A three-helix minibinder against a bacterial polyketide cyclase

The starting design is a minibinder of 63 residues that lays the first of its three helices against the target, a bacterial polyketide cyclase. All structures and outcomes described here are computed predictions, untested by experiment.

Target sequence: MLVNVTTSSVINASVEQVWAKIRDFNGLPNWYPSVIDSHIENGEPSDKIGCIRSFNREDGLSLREQLLGLDDQKYVCTYFLLEPNKPMEDYICTIRLLPITDGDRTYIEWLANFKCLPEEETELRQNLEQVFQVGFDALSKIFSR

Starting design: MSDDDEDERRLRVLFGFFMFFSGGRASPEEVRKFARYARRFLREHPGSRLARRILRRVERMLR

Modelled complex:
């Protein structure tokens, strides 16, 4: 079954500040909690379309994700999960920012599209919504004034 | 929030991450790695009901 999960938040910082924090594909450990390190495979630049980040989690597990798009004009980053044998298939994730002029704030949207077994959808949706919300909360803490 | 509350929140996040990306299709190696993390957490927080519940679920994946 095809699933779309969309979450959003407002970060109390300018779109340029938020984008500068998150645009570095290899920079995930700098803002997302529980990710301890990351490297781009084959020494590729972290803004090269098609580059692969391999990152390690605090629990000793790792993931590989491939950069599909990076648009510094529209503040959009799209990437793909490379791992086989996961509960979801064809997992594509997008982060998008929009400026909010009232207070010079940022609308952030984090969404994913994937396929899963119908009986797994509810738990997968709930788990992913929590994963994304953790990222929003971490950014809000970084930019708290 | 106390350090213990923050540590339990982090465990919940990591477990959610594990269940989303691996779930019941985790390799035995992946399950063993998460189980080791959860056991270490429980040693450091022996009263944590969350850690005990998570560890029981993860150990069942190993049989």
């Amino acid at each position: 079954m095809l699933v779309n999960v969309t979450t959003s938040s407002v970060i109390n910082a300018s779109v340029e500040q938020v984008w500068a924090k998150i645009r570095d594909f290899n920079g995930l450990p700098n803002w997302y909690p529980s990710v301890i390190d990351s490297h781009i495979e084959n020494g590729e630049p972290s803004d090269k379309i098609g580059c692969i980040r391999s990152f390690n989690r605090e629990d000793g597990l790792s993931l590989r994700e491939q950069l599909l798009g990076l648009d510094d004009q529209k503040y959009v980053c799209t990437y793909f999960l490379l791992e086989p044998n996961k509960p979801m298939e064809d997992y594509i994730c997008t982060i998008r920012l929009l400026p909010i002029t009232d207070g010079d704030r940022t609308y952030i949207e984090w969404l994913a599209n994937f396929k899963c077994l119908p009986e797994e959808e509810t738990e997968l949706r709930q788990n992913l919504e929590q994963v994304f919300q953790v990222g929003f909360d971490a950014l809000s803490k970084i930019f708290s004034r | 929030m106390s350090d213990d509350d923050e540590d339990e929140r982090r465990l919940r996040v990591l477990f959610g991450f594990f269940m989303f990306f691996s779930g019941g299709r985790a390799s035995p190696e992946e399950v063993r790695k998460f189980a080791r993390y959860a056991r270490r957490f429980l040693r450091e927080h022996p009263g944590s009901r969350l850690a005990r519940r998570i560890l029981r679920r993860v150990e069942r994946m190993l049989r």

Along the binder's first helix, F17, F20 and F21 meet a largely hydrophobic target surface that includes Y32, L63, M88, Y91 and L128. The second helix covers the target's E58 to L61, a stretch that begins with two acidic residues. Salt bridges join binder R10, R25, E30 and R57 to target E58, E120, K86 and E123, respectively. Each variant is made from the best design so far, called the working design, and is compared with it.

With F20M, the modelled complex holds about as well as before. In the first helix, F20 lies against target M88, Y91, F114, L124, N127 and L128. Methionine gives up Y91, F114 and L124 but reaches V131, so a flexible hydrophobic chain seems an adequate substitute in this setting. The change is not kept.

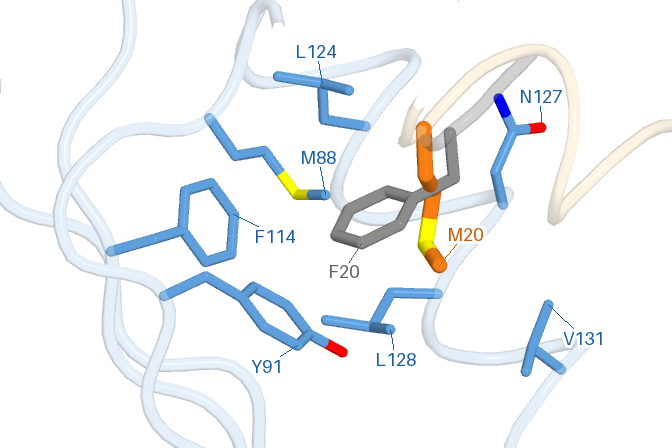
F20M, with the old side chain in gray, the new one in orange and target residues, including M88, Y91, F114 and V131, in blue. Dashes in these pictures mark polar contacts in a single prediction; the text counts only contacts that most of the models share.

R12Q/L14D, placed in the working design, shifts predicted binding strongly for the better. Both positions are in the first helix. L14 rests on target S34, E58 and D59, polar company for a leucine, whereas aspartate forms a hydrogen bond with S34 and a salt bridge with target R57. Binder R12 has no steady partner, and glutamine only grazes target Q130. The new polar pairing is the likelier source of the gain, although neither change is tested alone. Both are carried forward.

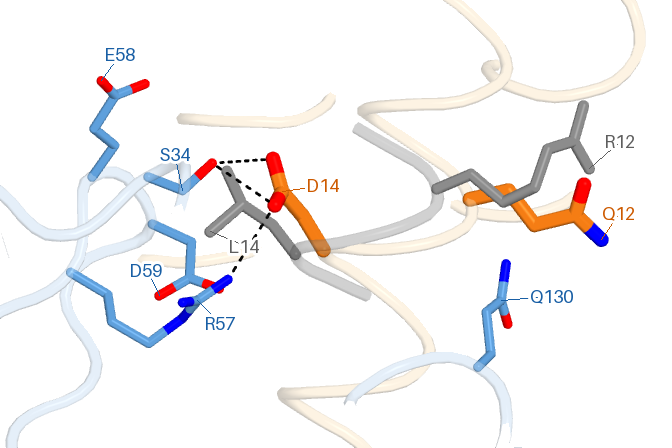
R12Q/L14D with target S34, R57, E58, D59 and Q130.

As a variant of the working design, Y37H is predicted to be an equally effective binder. The tyrosine, in the second helix, leans on target E58 and D59. Histidine keeps both contacts and adds a hydrogen bond to the E58 backbone, with no evident net benefit. Tyrosine stays.

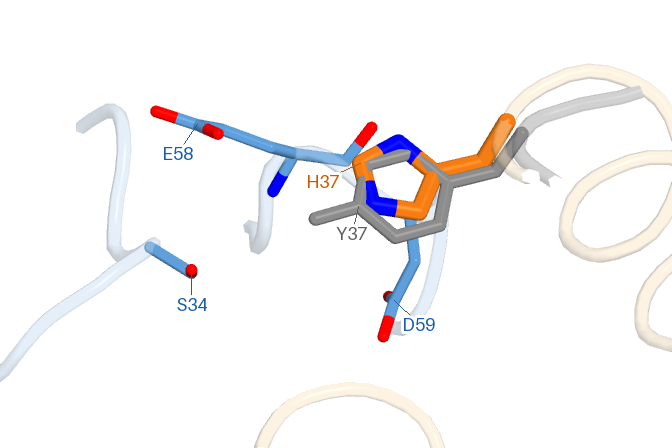
Y37H with target S34, E58 and D59.

In terms of computed binding, F20M/K33R is a step backward. Methionine again loses target Y91 and F114, while arginine, in the second helix, keeps the lysine's contact with target G60 and adds a hydrogen bond to its backbone. Elsewhere, binder F17 parts from target Y32, and F21 loses its backbone hydrogen bond to target K86. Looser aromatic packing may outweigh the new bond, but this pair cannot assign the loss to either change. Neither is kept.

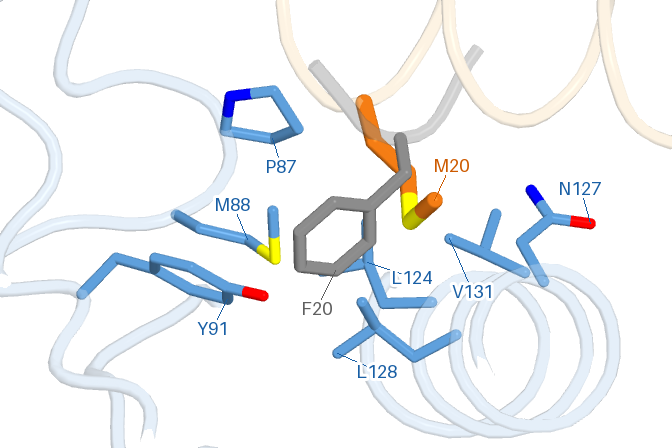
The F20M change of F20M/K33R, with target residues including M88, Y91, L124 and L128.

Predicted affinity after Y37F is essentially unchanged. Phenylalanine covers target E58 and D59 as tyrosine does, suggesting that the hydroxyl adds little and that several kinds of ring can serve here. The working design retains Y37.

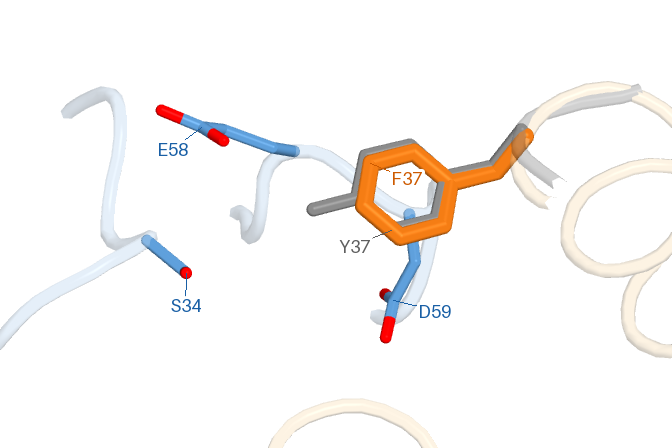
Y37F beside target S34, E58 and D59.

R10L/F34Y is unfavorable for modelled binding. In the first helix, R10 now donates a hydrogen bond to target S34, which leucine exchanges for a nonpolar contact with P33. In the second helix, either ring at position 34 touches target D59. The lost hydrogen bond, or the removal of positive charge near an acidic patch, could explain the decline, though the tyrosine may share in it. Both changes are set aside.

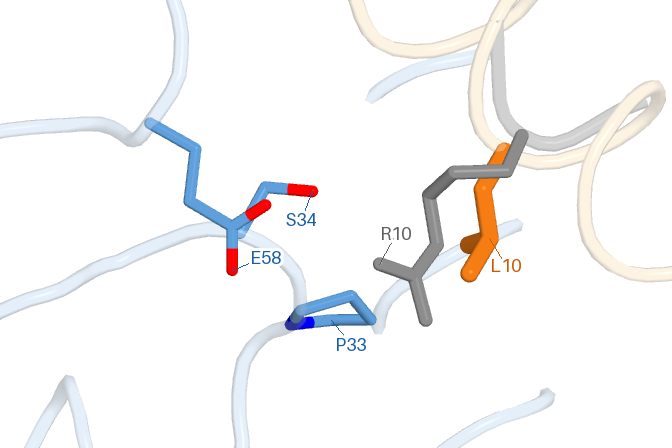
The R10L change of R10L/F34Y, with target P33, S34 and E58.

Owing to F20M, now made alone in the design carrying R12Q/L14D, the predicted complex weakens. Methionine gains target N127 but abandons Y91 and F114, and binder F17 again loses target Y32. K33R is therefore not needed to produce a loss. Since the starting design tolerates the same change, the value of this ring appears to depend on how the rest of the helix is seated. F20 is retained.

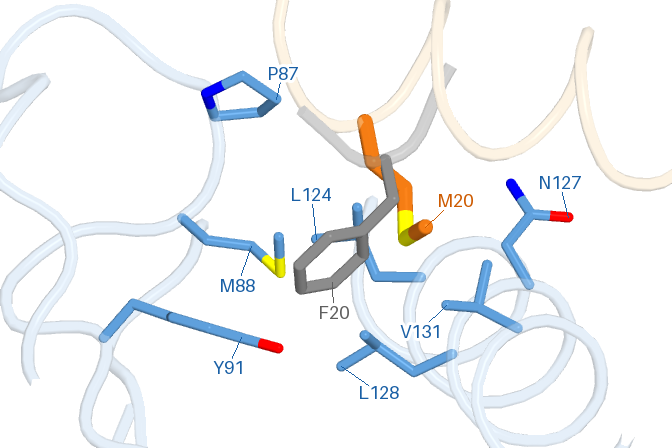
F20M among target residues including M88, Y91, N127 and L128.

Introducing R25W/Y37H shifts predicted binding sharply for the worse. From the loop after the first helix, R25 runs along target N85, K86 and P87 and forms a salt bridge with E120. Tryptophan keeps only K86 and P87. Histidine preserves the packing on target E58 and D59 and is neutral on its own, so suspicion falls on the loss of the arginine. The variant is dropped.

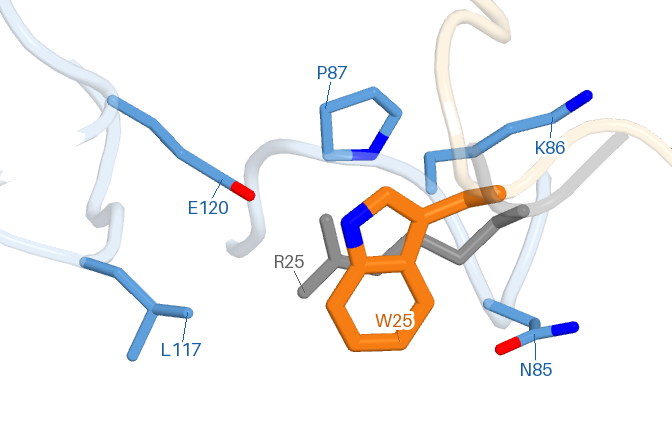
The R25W change of R25W/Y37H, with target N85, K86, P87, L117 and E120.

The G16L variant is expected to be a stronger binder than the working design. Glycine, within the first helix, scarcely reaches target N127, whereas leucine settles against Q130. Leucine also favors a helical backbone much more than glycine does, so it may both add contact and steady the segment bearing F17, F20 and F21. G16L joins the working design.

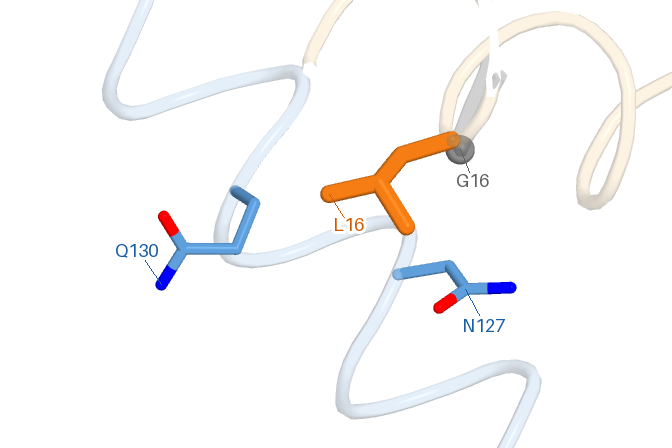
G16L with target N127 and Q130.

For predicted binding, F21V is a large step backward. F21 fits against target L63, L81, M88 and Y91 and makes a backbone hydrogen bond to K86. Valine reaches only L61 and L63, the hydrogen bond disappears, and binder F17 loses target Y32. A short, branched side chain is probably unable to fill the ring's space. F21 stays.

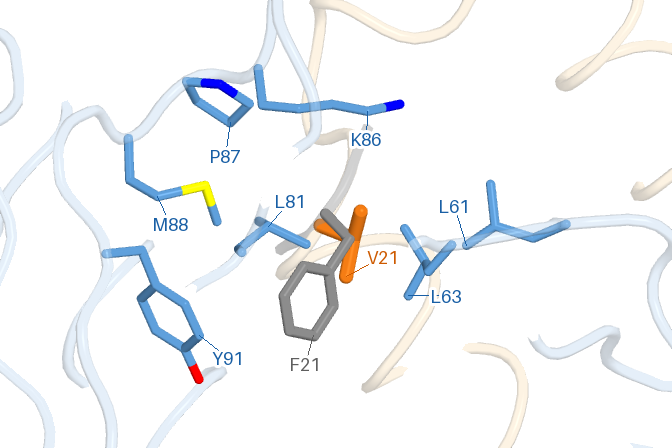
F21V with target residues including L61, L63, L81, M88 and Y91.

Computed affinity after R10F is greatly reduced. In the current working design, R10 rests against target P33. With phenylalanine there is no reliable placement of the binder, so contacts cannot explain the result. Together with R10L/F34Y, it suggests that hydrophobic replacements suit this position poorly. Arginine is kept.

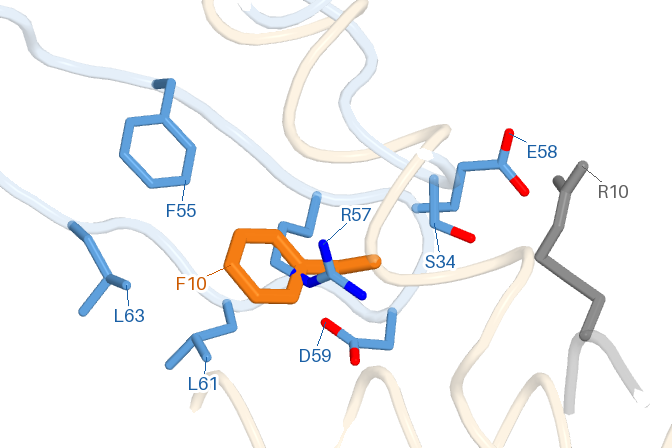
R10F, with the variant laid onto the earlier design's pose, shown with target residues including S34, R57, E58 and D59.

F17D is highly unfavorable for predicted binding. F17 sits at the center of the first helix's binding face, among target Y32, R57, L61, L63 and V131. The variant has no dependable bound arrangement. Placing a carboxylate among mostly nonpolar groups presumably costs more than the nearby target R57 could repay, and the ring's packing is forfeited as well. The change is discarded.

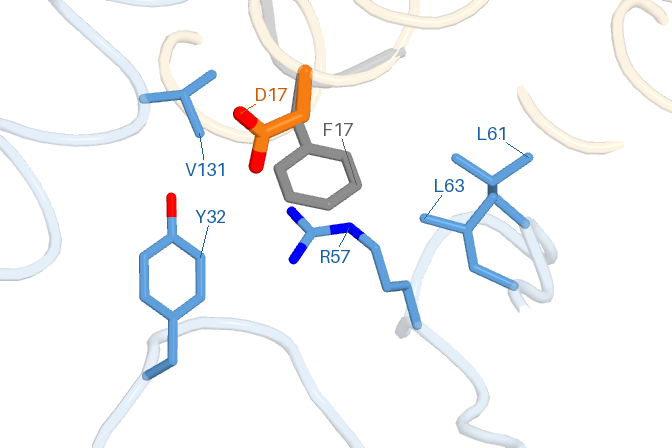
F17D, superimposed on the earlier design's pose, with target Y32, R57, L61, L63 and V131.

With D14E/F18W, the modelled complex weakens greatly. In the working design, D14 bonds to target S34 and R57, while F18, one helical turn along, just brushes D59. The variant's position on the target is uncertain. The longer acid may overshoot its partners, or the larger ring may crowd the interface, and the two effects cannot be separated. Neither change is adopted.

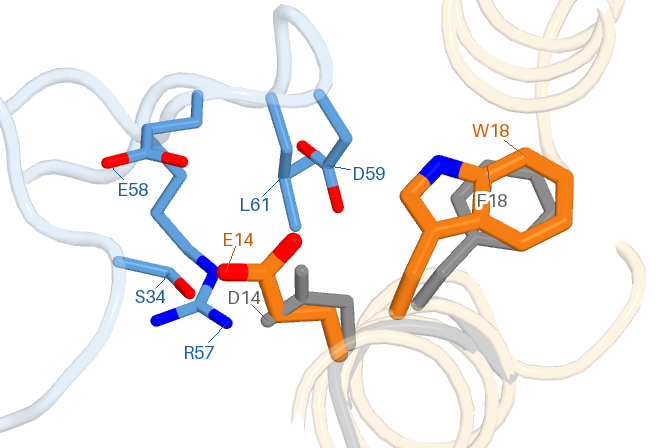
D14E/F18W, laid onto the earlier design's pose, with target S34, R57, E58, D59 and L61.

V13A, placed in the working design, shifts predicted binding favorably. Both valine and alanine contact target V134 from the first helix, so the contacts do not account for the gain. Alanine's greater preference for helices, or an easier fit for its small methyl group, may contribute. V13A is carried forward.

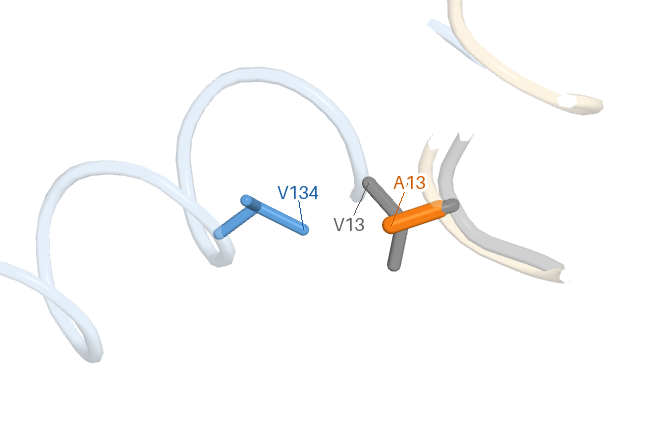
V13A opposite target V134.

As a variant of the working design, F21L is predicted to be a much weaker binder. Leucine keeps target L63 but loses L81, M88, Y91 and the backbone hydrogen bond to K86. Its neighbors suffer too, with binder F17 leaving target Y32 and L61, and F20 leaving F114. Since valine also falls short, the site appears to need the reach and flat shape of the ring as well as its hydrophobicity. Phenylalanine remains.

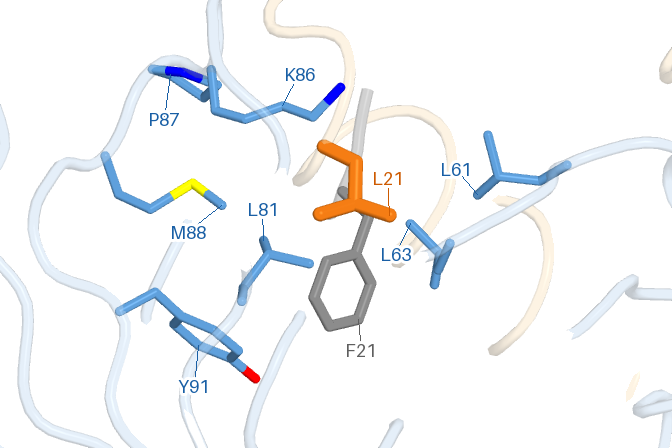
F21L with target residues including L63, L81, K86, M88 and Y91.

In terms of expected binding, E6F is a setback. Near the start of the first helix, E6 forms a salt bridge with target K141. Phenylalanine instead touches P33, D137, A138 and K141, and binder D3 takes over the bridge. However, F17 loses target Y32, and F21 loses both Y91 and its hydrogen bond to K86. New packing at the edge may draw the helix away from its central contacts. E6 is kept.

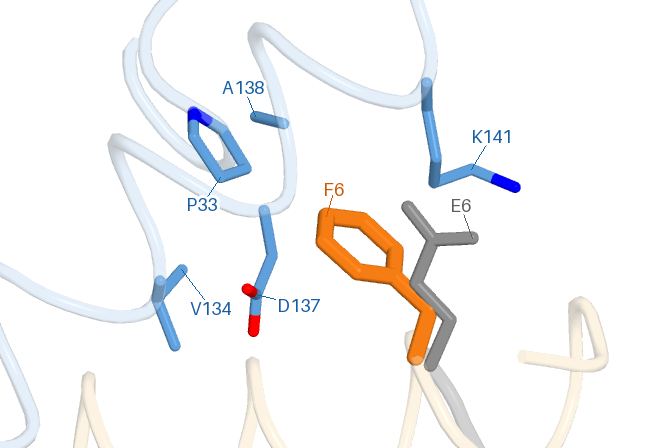
E6F, with the old binder laid onto the new pose, beside target P33, V134, D137, A138 and K141.

Predicted affinity after K33H is reduced. Lysine contacts target G60 from the second helix, and histidine touches both G60 and D59, while binder R10 slips off target P33. Histidine is mostly uncharged at neutral pH and may complement this acidic stretch less well, although the contacts alone give no clear cause. The working design keeps K33.

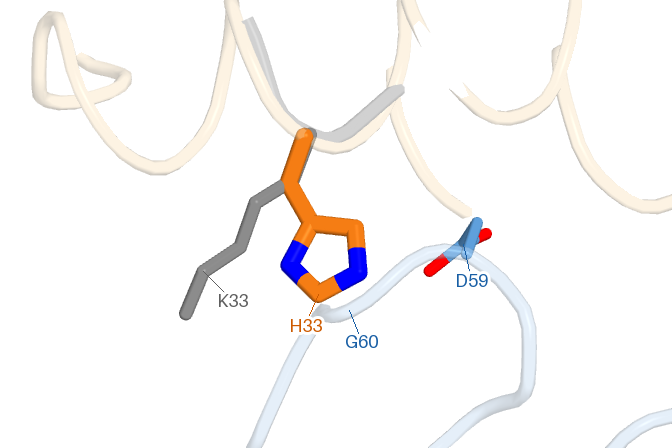
K33H with target D59 and G60.

R25D is strongly unfavorable for computed binding. Of the loop arginine's partners on the target, N85, K86, P87 and E120, aspartate retains only N85. Binder Y37 also loses a hydrogen bond to target E58. Both tryptophan and aspartate remove the E120 salt bridge, which points to a need for a long, positively charged side chain. R25 stays.

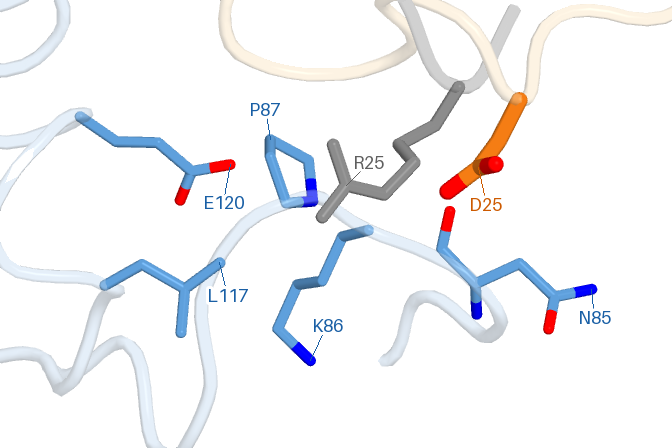
R25D with target N85, K86, P87, L117 and E120.

Owing to E6F/K33H, the predicted complex weakens severely. The pair replaces the glutamate that bridges to target K141 and the lysine that rests on G60, and no trustworthy binding geometry emerges. Each change is harmful alone, and their costs seem to accumulate. Neither is taken up.

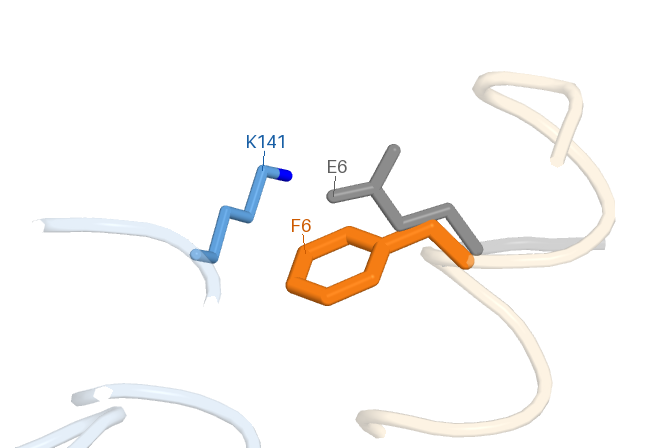
The E6F change of E6F/K33H, laid onto the earlier design's pose, with target K141.

The best design overall carries R12Q/V13A/D14/G16L in its first helix, with D14 arising from the change L14D. It is predicted to bind far better than the starting design, and its interface is modelled with confidence.

Final design: MSDDDEDERRLQADFLFFMFFSGGRASPEEVRKFARYARRFLREHPGSRLARRILRRVERMLR

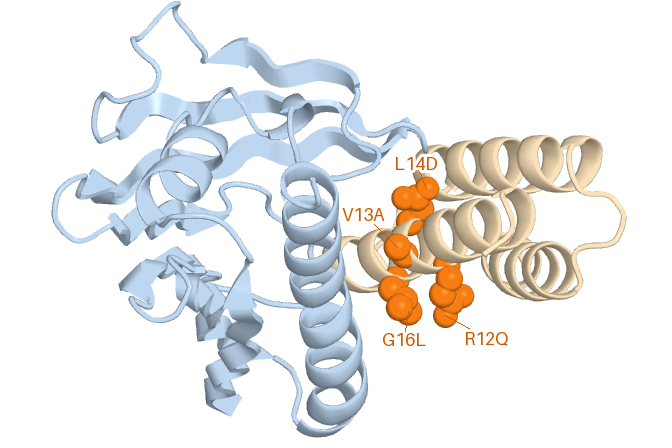
The whole final complex, with the target in pale blue, the binder in pale orange and the side chains that differ from the start as orange spheres.

The predictions favor a binder that presents F17, F20 and F21 on one helical face to the target's hydrophobic surface. Smaller aliphatic residues at 21 and an acid at 17 are very costly, while methionine at 20 is at best neutral. Beside this core, they favor alanine at 13 against target V134 and leucine at 16 against Q130, both residues well suited to a helix.

Around the core, the favored side chains are mostly charged: aspartate at 14, introduced together with Q12, for target S34 and R57, arginine at 25 for E120, and glutamate at 6 for K141, with binder R10 and K33 left in place. Binder position 37 is permissive, accepting tyrosine, phenylalanine or histidine. The predictions argue against trading the charged residues at the rim for bulky hydrophobic ones, even when the replacement touches more of the target.